# Antibody Fv variants against a bacterial phosphatase

The target was a bacterial low molecular weight phosphotyrosine protein phosphatase.

Target sequence: MNILFICSRNQWRSPTAEQIWRNHATWSVSSAGTSRNAKRRVTAEHIRWADIIFVMEQKHKSRLIADFTRLLDYKPIHVLEIPDEYQYMDPELILILKESVPDIVTLTI

Starting Fv, with heavy (H:) and light (L:) chains each numbered sequentially: VH: EVQLVQSGAEVKKPGSSVKVSCKASGYTFTEFFMHWVRQAPGQGLEWIGEIYPEIGYTKYNQKFKDRATLTVDKSTSTAYMELSSLRSEDTAVYYCARLLTRLPLSGFAVWGQGTLVTVSS VL: DIQMTQSPSSVSASVGDRVTITCKASQSVSKYRAWYQQKPGKSPKLLIYKANKLASGVPSRFSDSGSGTDFTLTISSLQPEDFATYFCQQLYYTPKTFGGGTKVEIK

Predicted complex (target, then binder):
Amino acid sequence: MNILFICSRNQWRSPTAEQIWRNHATWSVSSAGTSRNAKRRVTAEHIRWADIIFVMEQKHKSRLIADFTRLLDYKPIHVLEIPDEYQYMDPELILILKESVPDIVTLTI
Amino acid sequence: EVQLVQSGAEVKKPGSSVKVSCKASGYTFTEFFMHWVRQAPGQGLEWIGEIYPEIGYTKYNQKFKDRATLTVDKSTSTAYMELSSLRSEDTAVYYCARLLTRLPLSGFAVWGQGTLVTVSS
Amino acid sequence: DIQMTQSPSSVSASVGDRVTITCKASQSVSKYRAWYQQKPGKSPKLLIYKANKLASGVPSRFSDSGSGTDFTLTISSLQPEDFATYFCQQLYYTPKTFGGGTKVEIK
Repeated sequence: MNILFICSRNQWRSPTAEQIWRNHATWSVSSAGTSRNAKRRVTAEHIRWADIIFVMEQKHKSRLIADFTRLLDYKPIHVLEIPDEYQYMDPELILILKESVPDIVTLTI
Repeated sequence: EVQLVQSGAEVKKPGSSVKVSCKASGYTFTEFFMHWVRQAPGQGLEWIGEIYPEIGYTKYNQKFKDRATLTVDKSTSTAYMELSSLRSEDTAVYYCARLLTRLPLSGFAVWGQGTLVTVSS
Repeated sequence: DIQMTQSPSSVSASVGDRVTITCKASQSVSKYRAWYQQKPGKSPKLLIYKANKLASGVPSRFSDSGSGTDFTLTISSLQPEDFATYFCQQLYYTPKTFGGGTKVEIK
């Protein structure tokens, strides 16, 4: 299962999600950002690779759809609604991600 | 069996500090965020901050950031809230509260009995 | 800070009445909201969390409905033990802000 995590700059929220599950037994995880200034900008190759996409906010979903239109027609995109208030590996962010993500992945199988 | 027991009422002069304790029992103290909330007489509830005891991670309401200090003693399963530079408007009942679950944002299910802090000249 | 505007500030009702209490957040708090009941001289008691989940031991006459910006606590059939003050709270943003409270008085 290939899982892609998206925020704006790929600095705090999406890299935290990648770090949490980097050693998962059955998941392959990656992260990217929608901003031109992102540490790792999202590409068409990221989109093709992903089986499931998680975005932090609705605006990230809207930007992906604008930039990758047809690549996303049948690709699950989930909006986690995690505000831009967390730095990398924030303990509260880790716990929110661990509550939200695994249940969604299980339901998507 | 889950309980939060707070220290007794205090009377303080303006400009002094107060340290309220909250002793936890009946659960694994380090696994849950502890929150602090106050209520002025006849008023609503005001969030002060949170602490995650495992690592001492804290987050504060900006209103209290320079005056409030949240700490824990893991060996006694006790949380502390210290408020400095006390003013008369700090007169309130101070509560510790634990989340319903280990997961954040799940609501404050377990409350201490409250500690009245009175600040008067 | 997220402003939590709660209304009404008080309500007088009879046993058996349907009571509604509304809360408006200055921006969406998603599902991360809670409701509390507080009786005089007592600590708050959690009623509802994460939008529409009842806390343990809370009667089913209590419910939440609405959106991340506009939501309502409903007591479907008021009982004598429901005389109290009620608070909404958002937990999504820092600081975790509360509504101003609603005092429910039994006629």

Nothing here was measured; all structures and binding outcomes were predicted by computation.

## Arginine in place of H:Leu105

This CDR-H3 variant was predicted to bind far more tightly than the starting design and became the reference. Arginine kept leucine's packing against target Ile96 and added a hydrogen bond to the backbone of target Glu81, while L:Tyr92 lost its bond to that backbone. L:Thr94 gained a hydrogen bond to target Glu85. A long side chain with a positive, hydrogen-donating tip probably suited this meeting of nonpolar and acidic surfaces.

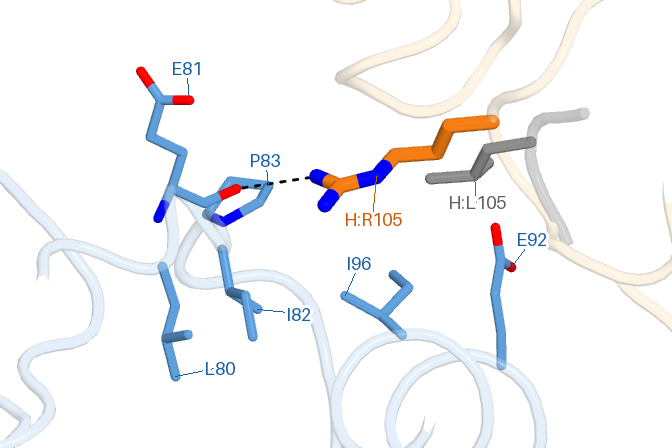
Arginine (orange) in place of H:Leu105 (gray), with target residues including Glu81 and Ile96 in blue. The close-ups each come from a single predicted structure, whose polar contacts are dashed; some don't hold up in repeat predictions, and the text doesn't count them.

## Histidine in place of H:Tyr57

Predicted binding was about the same, so the reference stayed. This CDR-H2 position lost its hydrogen bond and packing with target Asp90 but still touched target Pro91. New contacts, from H:Tyr52 to target Pro91 and from L:Tyr93 to target Glu85, may have compensated.

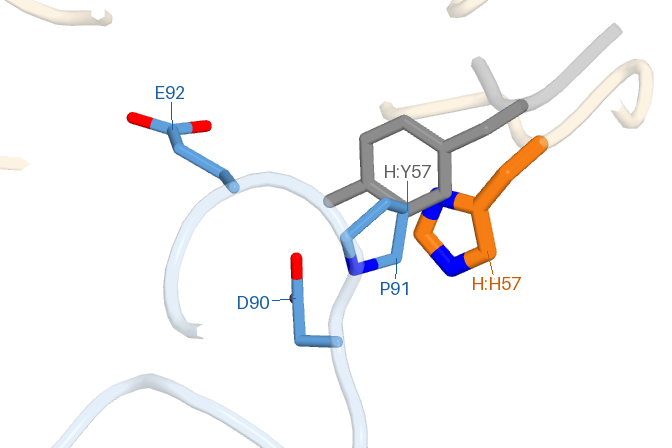
Histidine in place of H:Tyr57, with target Asp90, Pro91 and Glu92.

## Tyrosine in place of H:Leu103

The modelled interface improved, and this CDR-H3 mutation was carried forward. Leucine had reached only target Glu99, whereas tyrosine also lay against target Leu95 and Lys98. Its broad ring seemed to cover more of the helix, where even charged residues offer nonpolar stems for packing.

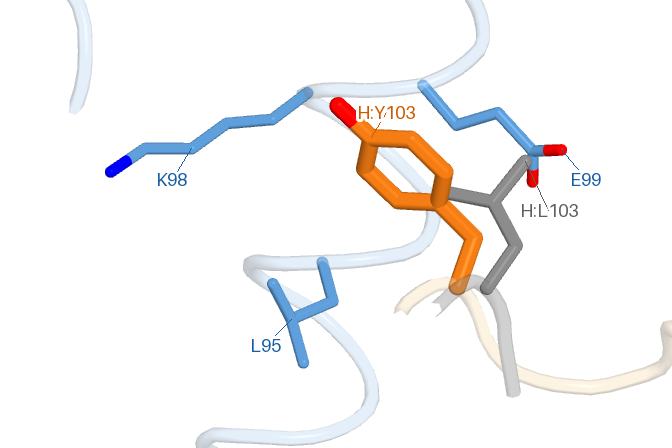
Tyrosine in place of H:Leu103, with target Leu95, Lys98 and Glu99.

## Glutamine in place of H:Tyr57, phenylalanine in place of L:Ser30

The pair outperformed the reference in silico, and both mutations were kept. Glutamine gave up target Asp90 but stayed against target Pro91, which H:Tyr52 now touched too. In CDR-L1, phenylalanine traded serine's hydrogen bond to target Glu81 for packing, while L:Tyr32 gained both kinds of contact with that glutamate. Fuller enclosure of the glutamate may have helped, but neither mutation was tested alone.

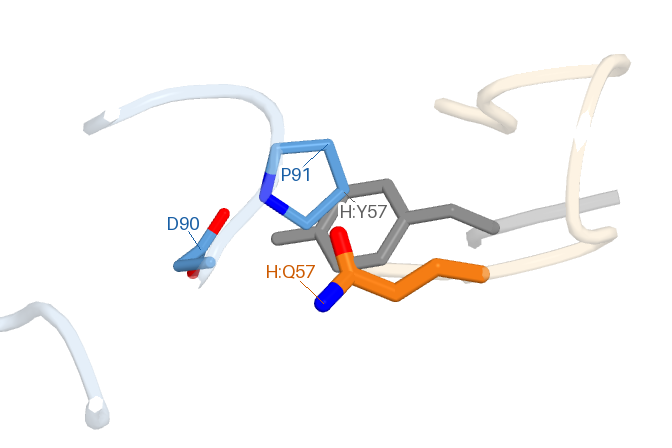
Glutamine in place of H:Tyr57, with target Asp90 and Pro91.

## Tyrosine in place of H:Phe33

The calculation showed no clear preference, and phenylalanine remained in CDR-H1. Both rings rested on target Glu92 and Leu95. Tyrosine added a hydrogen bond to the backbone of target Glu92 but lost touch with target Pro91, possibly an even exchange.

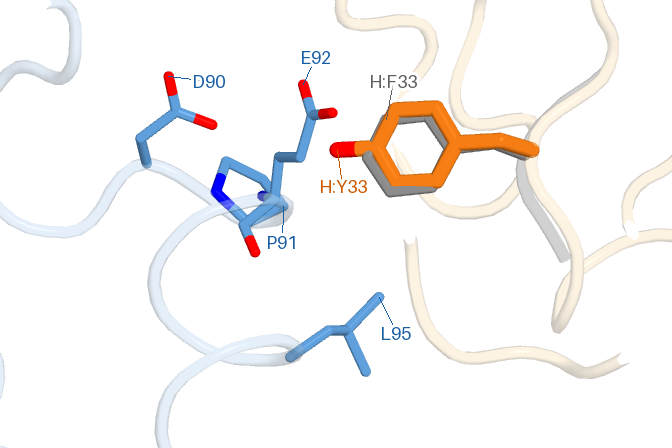
Tyrosine in place of H:Phe33, with target Pro91, Glu92 and Leu95.

## Leucine in place of H:Pro104

This variant was predicted to bind more weakly and was dropped. Proline had sat against target Glu92, Leu95 and Ile96; leucine missed target Leu95. Because proline restricts the backbone, it may also have held CDR-H3 in a shape that fitted the helix.

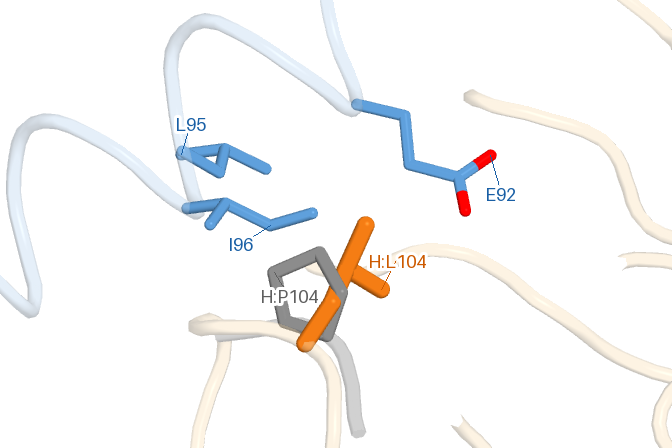
Leucine in place of H:Pro104, with target Glu92, Leu95 and Ile96.

## Histidine in place of H:Tyr52, methionine in place of H:Tyr103

With these mutations the modelled interface deteriorated, so both tyrosines stayed. Histidine in CDR-H2 retained target Pro91 but lost target Leu95. Methionine kept target Glu99 while losing target Leu95 and Lys98. Reduced coverage of the helix was a plausible cause, although the cost could not be divided between the two changes.

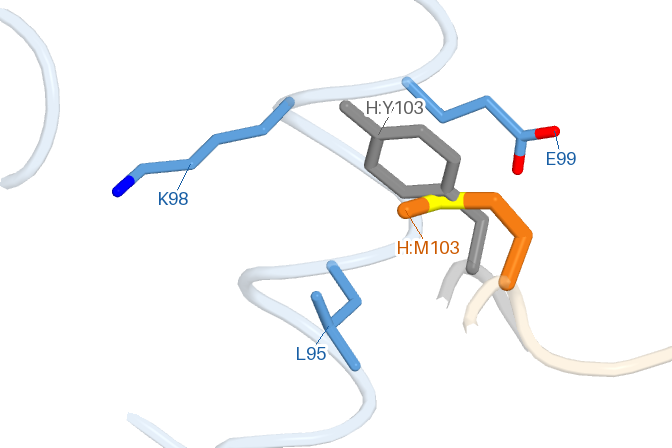
Methionine in place of H:Tyr103, with target Leu95, Lys98 and Glu99.

## Leucine in place of L:Tyr93

This CDR-L3 variant roughly matched the reference in silico and was not adopted. Leucine preserved the contact with target Pro83 and added one with target Glu85. An aromatic ring appeared unnecessary here.

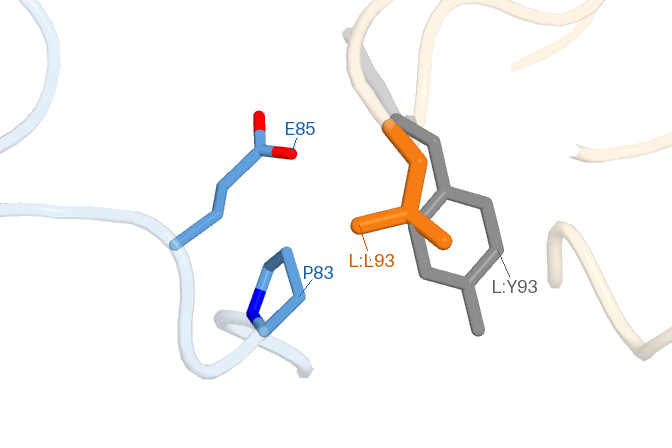
Leucine in place of L:Tyr93, with target Pro83 and Glu85.

## Phenylalanine in place of H:Tyr103

Computed binding hardly moved, and tyrosine was retained. Phenylalanine met the same target residues, Leu95, Lys98 and Glu99. This suggested that the earlier gain at this position came from the ring rather than its hydroxyl.

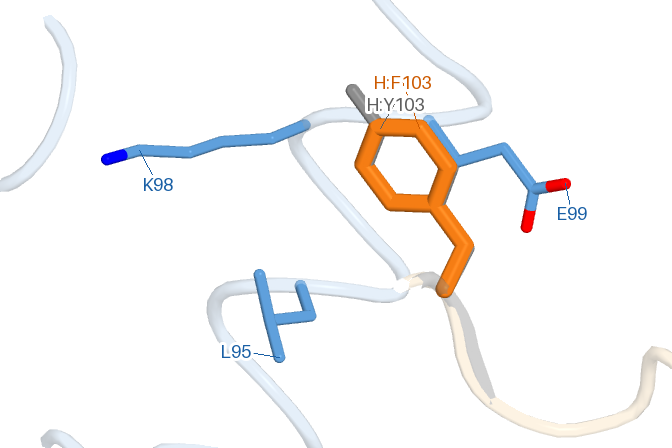
Phenylalanine in place of H:Tyr103, with target Leu95, Lys98 and Glu99.

## Tryptophan in place of H:Gln57, leucine in place of L:Tyr32

The combination was disfavored by the calculation and set aside. Tryptophan reached target Asp90 as well as Pro91, and L:Tyr92 picked up target Ile82, but H:Ile55 lost target Pro91. Leucine in CDR-L1 only grazed target Glu81, where tyrosine had supplied packing and a hydrogen bond. That loss may have mattered, though the bulky tryptophan could also have been responsible.

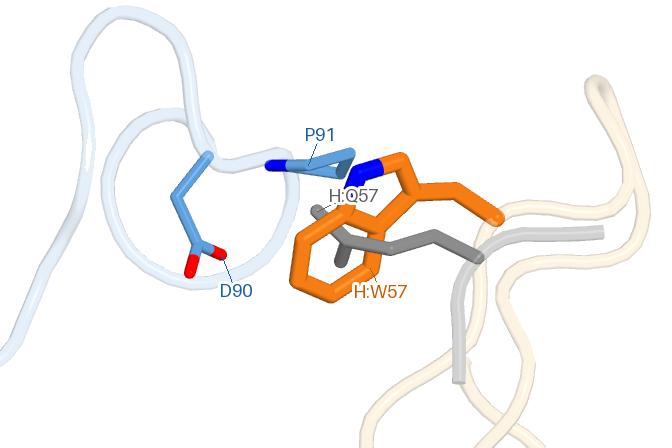
Tryptophan in place of H:Gln57, with target Asp90 and Pro91.

## Tyrosine in place of H:Arg105

Tyrosine underperformed in silico, so arginine stayed. Packing against target Ile96 survived, but the hydrogen bond to the target Glu81 backbone passed back to L:Tyr92. H:Arg102 replaced L:Lys50 as the salt-bridge partner of target Glu99, and H:Tyr103 exchanged target Leu95 for Ile96. Like the original leucine, tyrosine lacked both the charge and the backbone bond, supporting the inference that arginine's tip mattered.

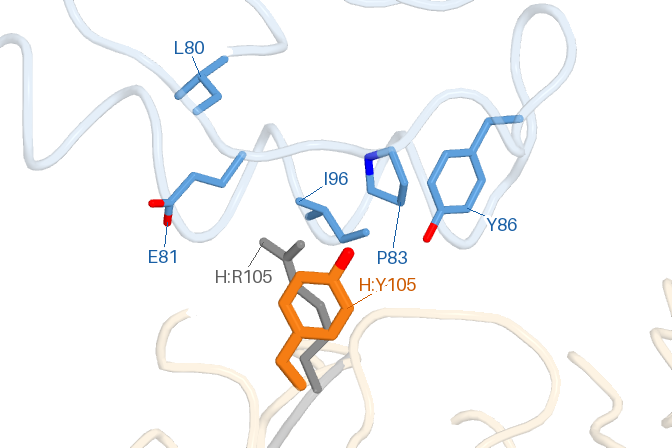
Tyrosine in place of H:Arg105, with target residues including Glu81 and Ile96.

## Methionine in place of both H:Phe33 and H:Tyr103

The double variant was predicted to bind more weakly and was discarded. H:Met33 held target Glu92 but lost Pro91 and Leu95 of the same helix, and H:Met103 again touched only target Glu99. A new hydrogen bond from H:Gln57 to target Asp90 apparently did not offset the lost ring packing. Neither mutation's effect was isolated.

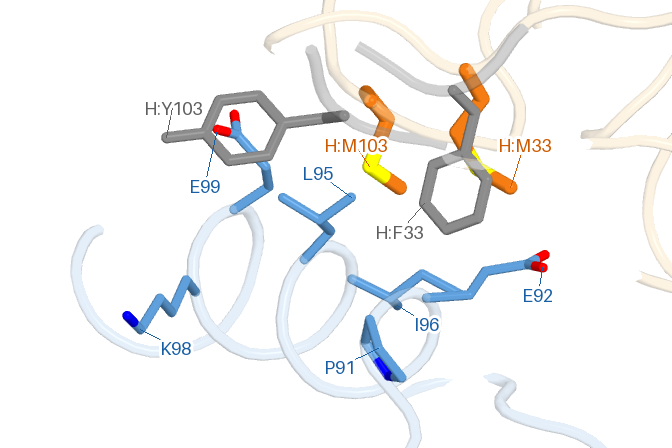
Methionine in place of both H:Phe33 and H:Tyr103, with target residues including Pro91, Glu92, Leu95 and Glu99.

## Glycine in place of H:Glu50

The modelled interface was about as good as before, and the reference stood. This CDR-H2 glutamate had lain near the similarly negative target Glu92, whereas glycine made no lasting target contact. The contacts did not explain why removing a likely repulsion brought no gain.

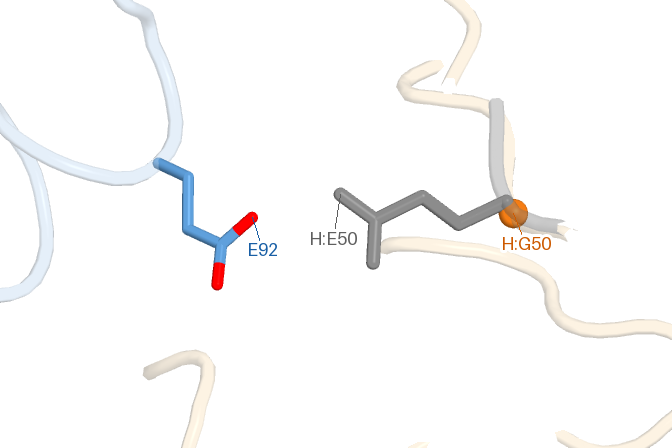
Glycine in place of H:Glu50, with target Glu92.

## Aspartate in place of H:Glu50

Shortening the acid left predicted binding essentially unchanged, and glutamate was kept. Aspartate still put a negative charge near target Glu92. Together with the glycine result, this suggested that the position had little net influence.

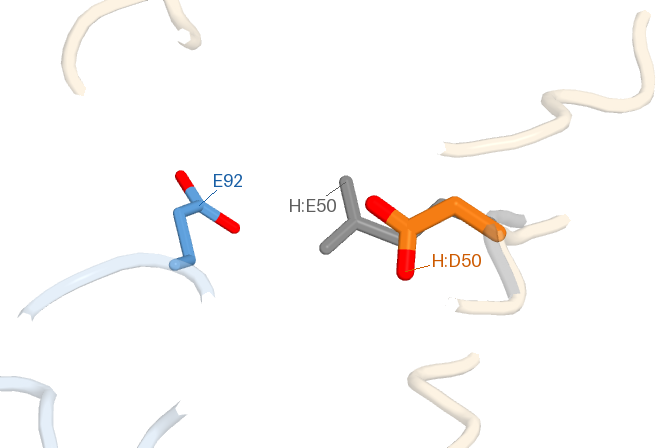
Aspartate in place of H:Glu50, with target Glu92.

## Leucine in place of H:Ile55

The calculation rated the two isomers about equally, so isoleucine remained in CDR-H2. Each rested against target Pro91, a contact that seemed indifferent to where the side chain branched.

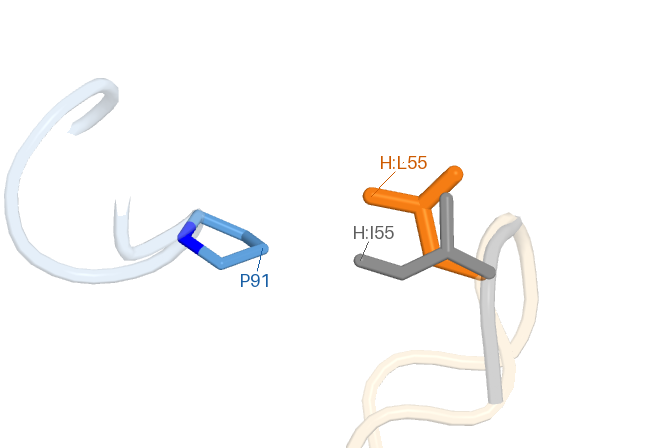
Leucine in place of H:Ile55, with target Pro91.

## The final design and the target's preferences

The best design carried arginine in place of H:Leu105, tyrosine in place of H:Leu103, glutamine in place of H:Tyr57 and phenylalanine in place of L:Ser30. It was predicted to bind far more tightly than the starting Fv, and its interface was modelled with confidence.

Final sequence: VH: EVQLVQSGAEVKKPGSSVKVSCKASGYTFTEFFMHWVRQAPGQGLEWIGEIYPEIGQTKYNQKFKDRATLTVDKSTSTAYMELSSLRSEDTAVYYCARLLTRYPRSGFAVWGQGTLVTVSS VL: DIQMTQSPSSVSASVGDRVTITCKASQSVFKYRAWYQQKPGKSPKLLIYKANKLASGVPSRFSDSGSGTDFTLTISSLQPEDFATYFCQQLYYTPKTFGGGTKVEIK

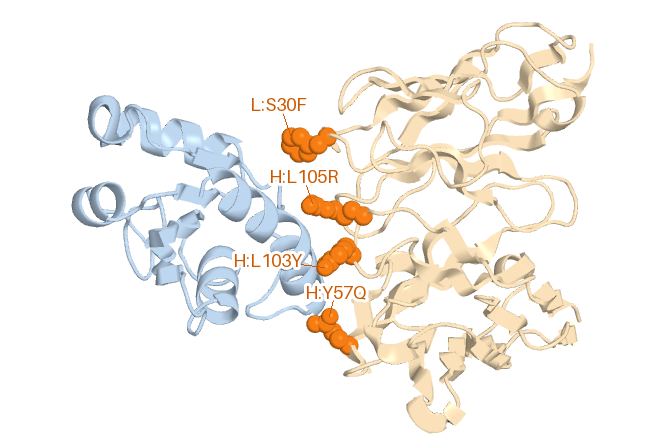
The final complex, with the target pale blue, the binder pale orange and the side chains that differ from the start as orange spheres.

The predictions favored a binder that covered the target helix from Pro91 to Glu99 and gave the surrounding acidic residues polar or positive partners. The clearest preferences lay in CDR-H3: arginine at H:105 to span target Ile96 and the target Glu81 backbone, proline at H:104, and tyrosine or phenylalanine at H:103.

The rings of H:Phe33 and H:Tyr52 over target Pro91 and Leu95, and of L:Phe30 and L:Tyr32 around target Glu81, also appeared useful, though that evidence came from paired mutations. Modelled salt bridges joined H:Lys59 to target Asp90 and Glu92, L:Lys96 to target Glu92, and L:Lys50 to target Glu99; these lysines were never varied.

Single mutations at H:50, H:55, H:57 and L:93 were tolerated without predicted benefit, and an added hydrogen bond did not guarantee a gain. The calculations argued against leucine or tyrosine at H:105, leucine at H:104, and combinations that stripped aromatic packing from target Leu95 or Glu81.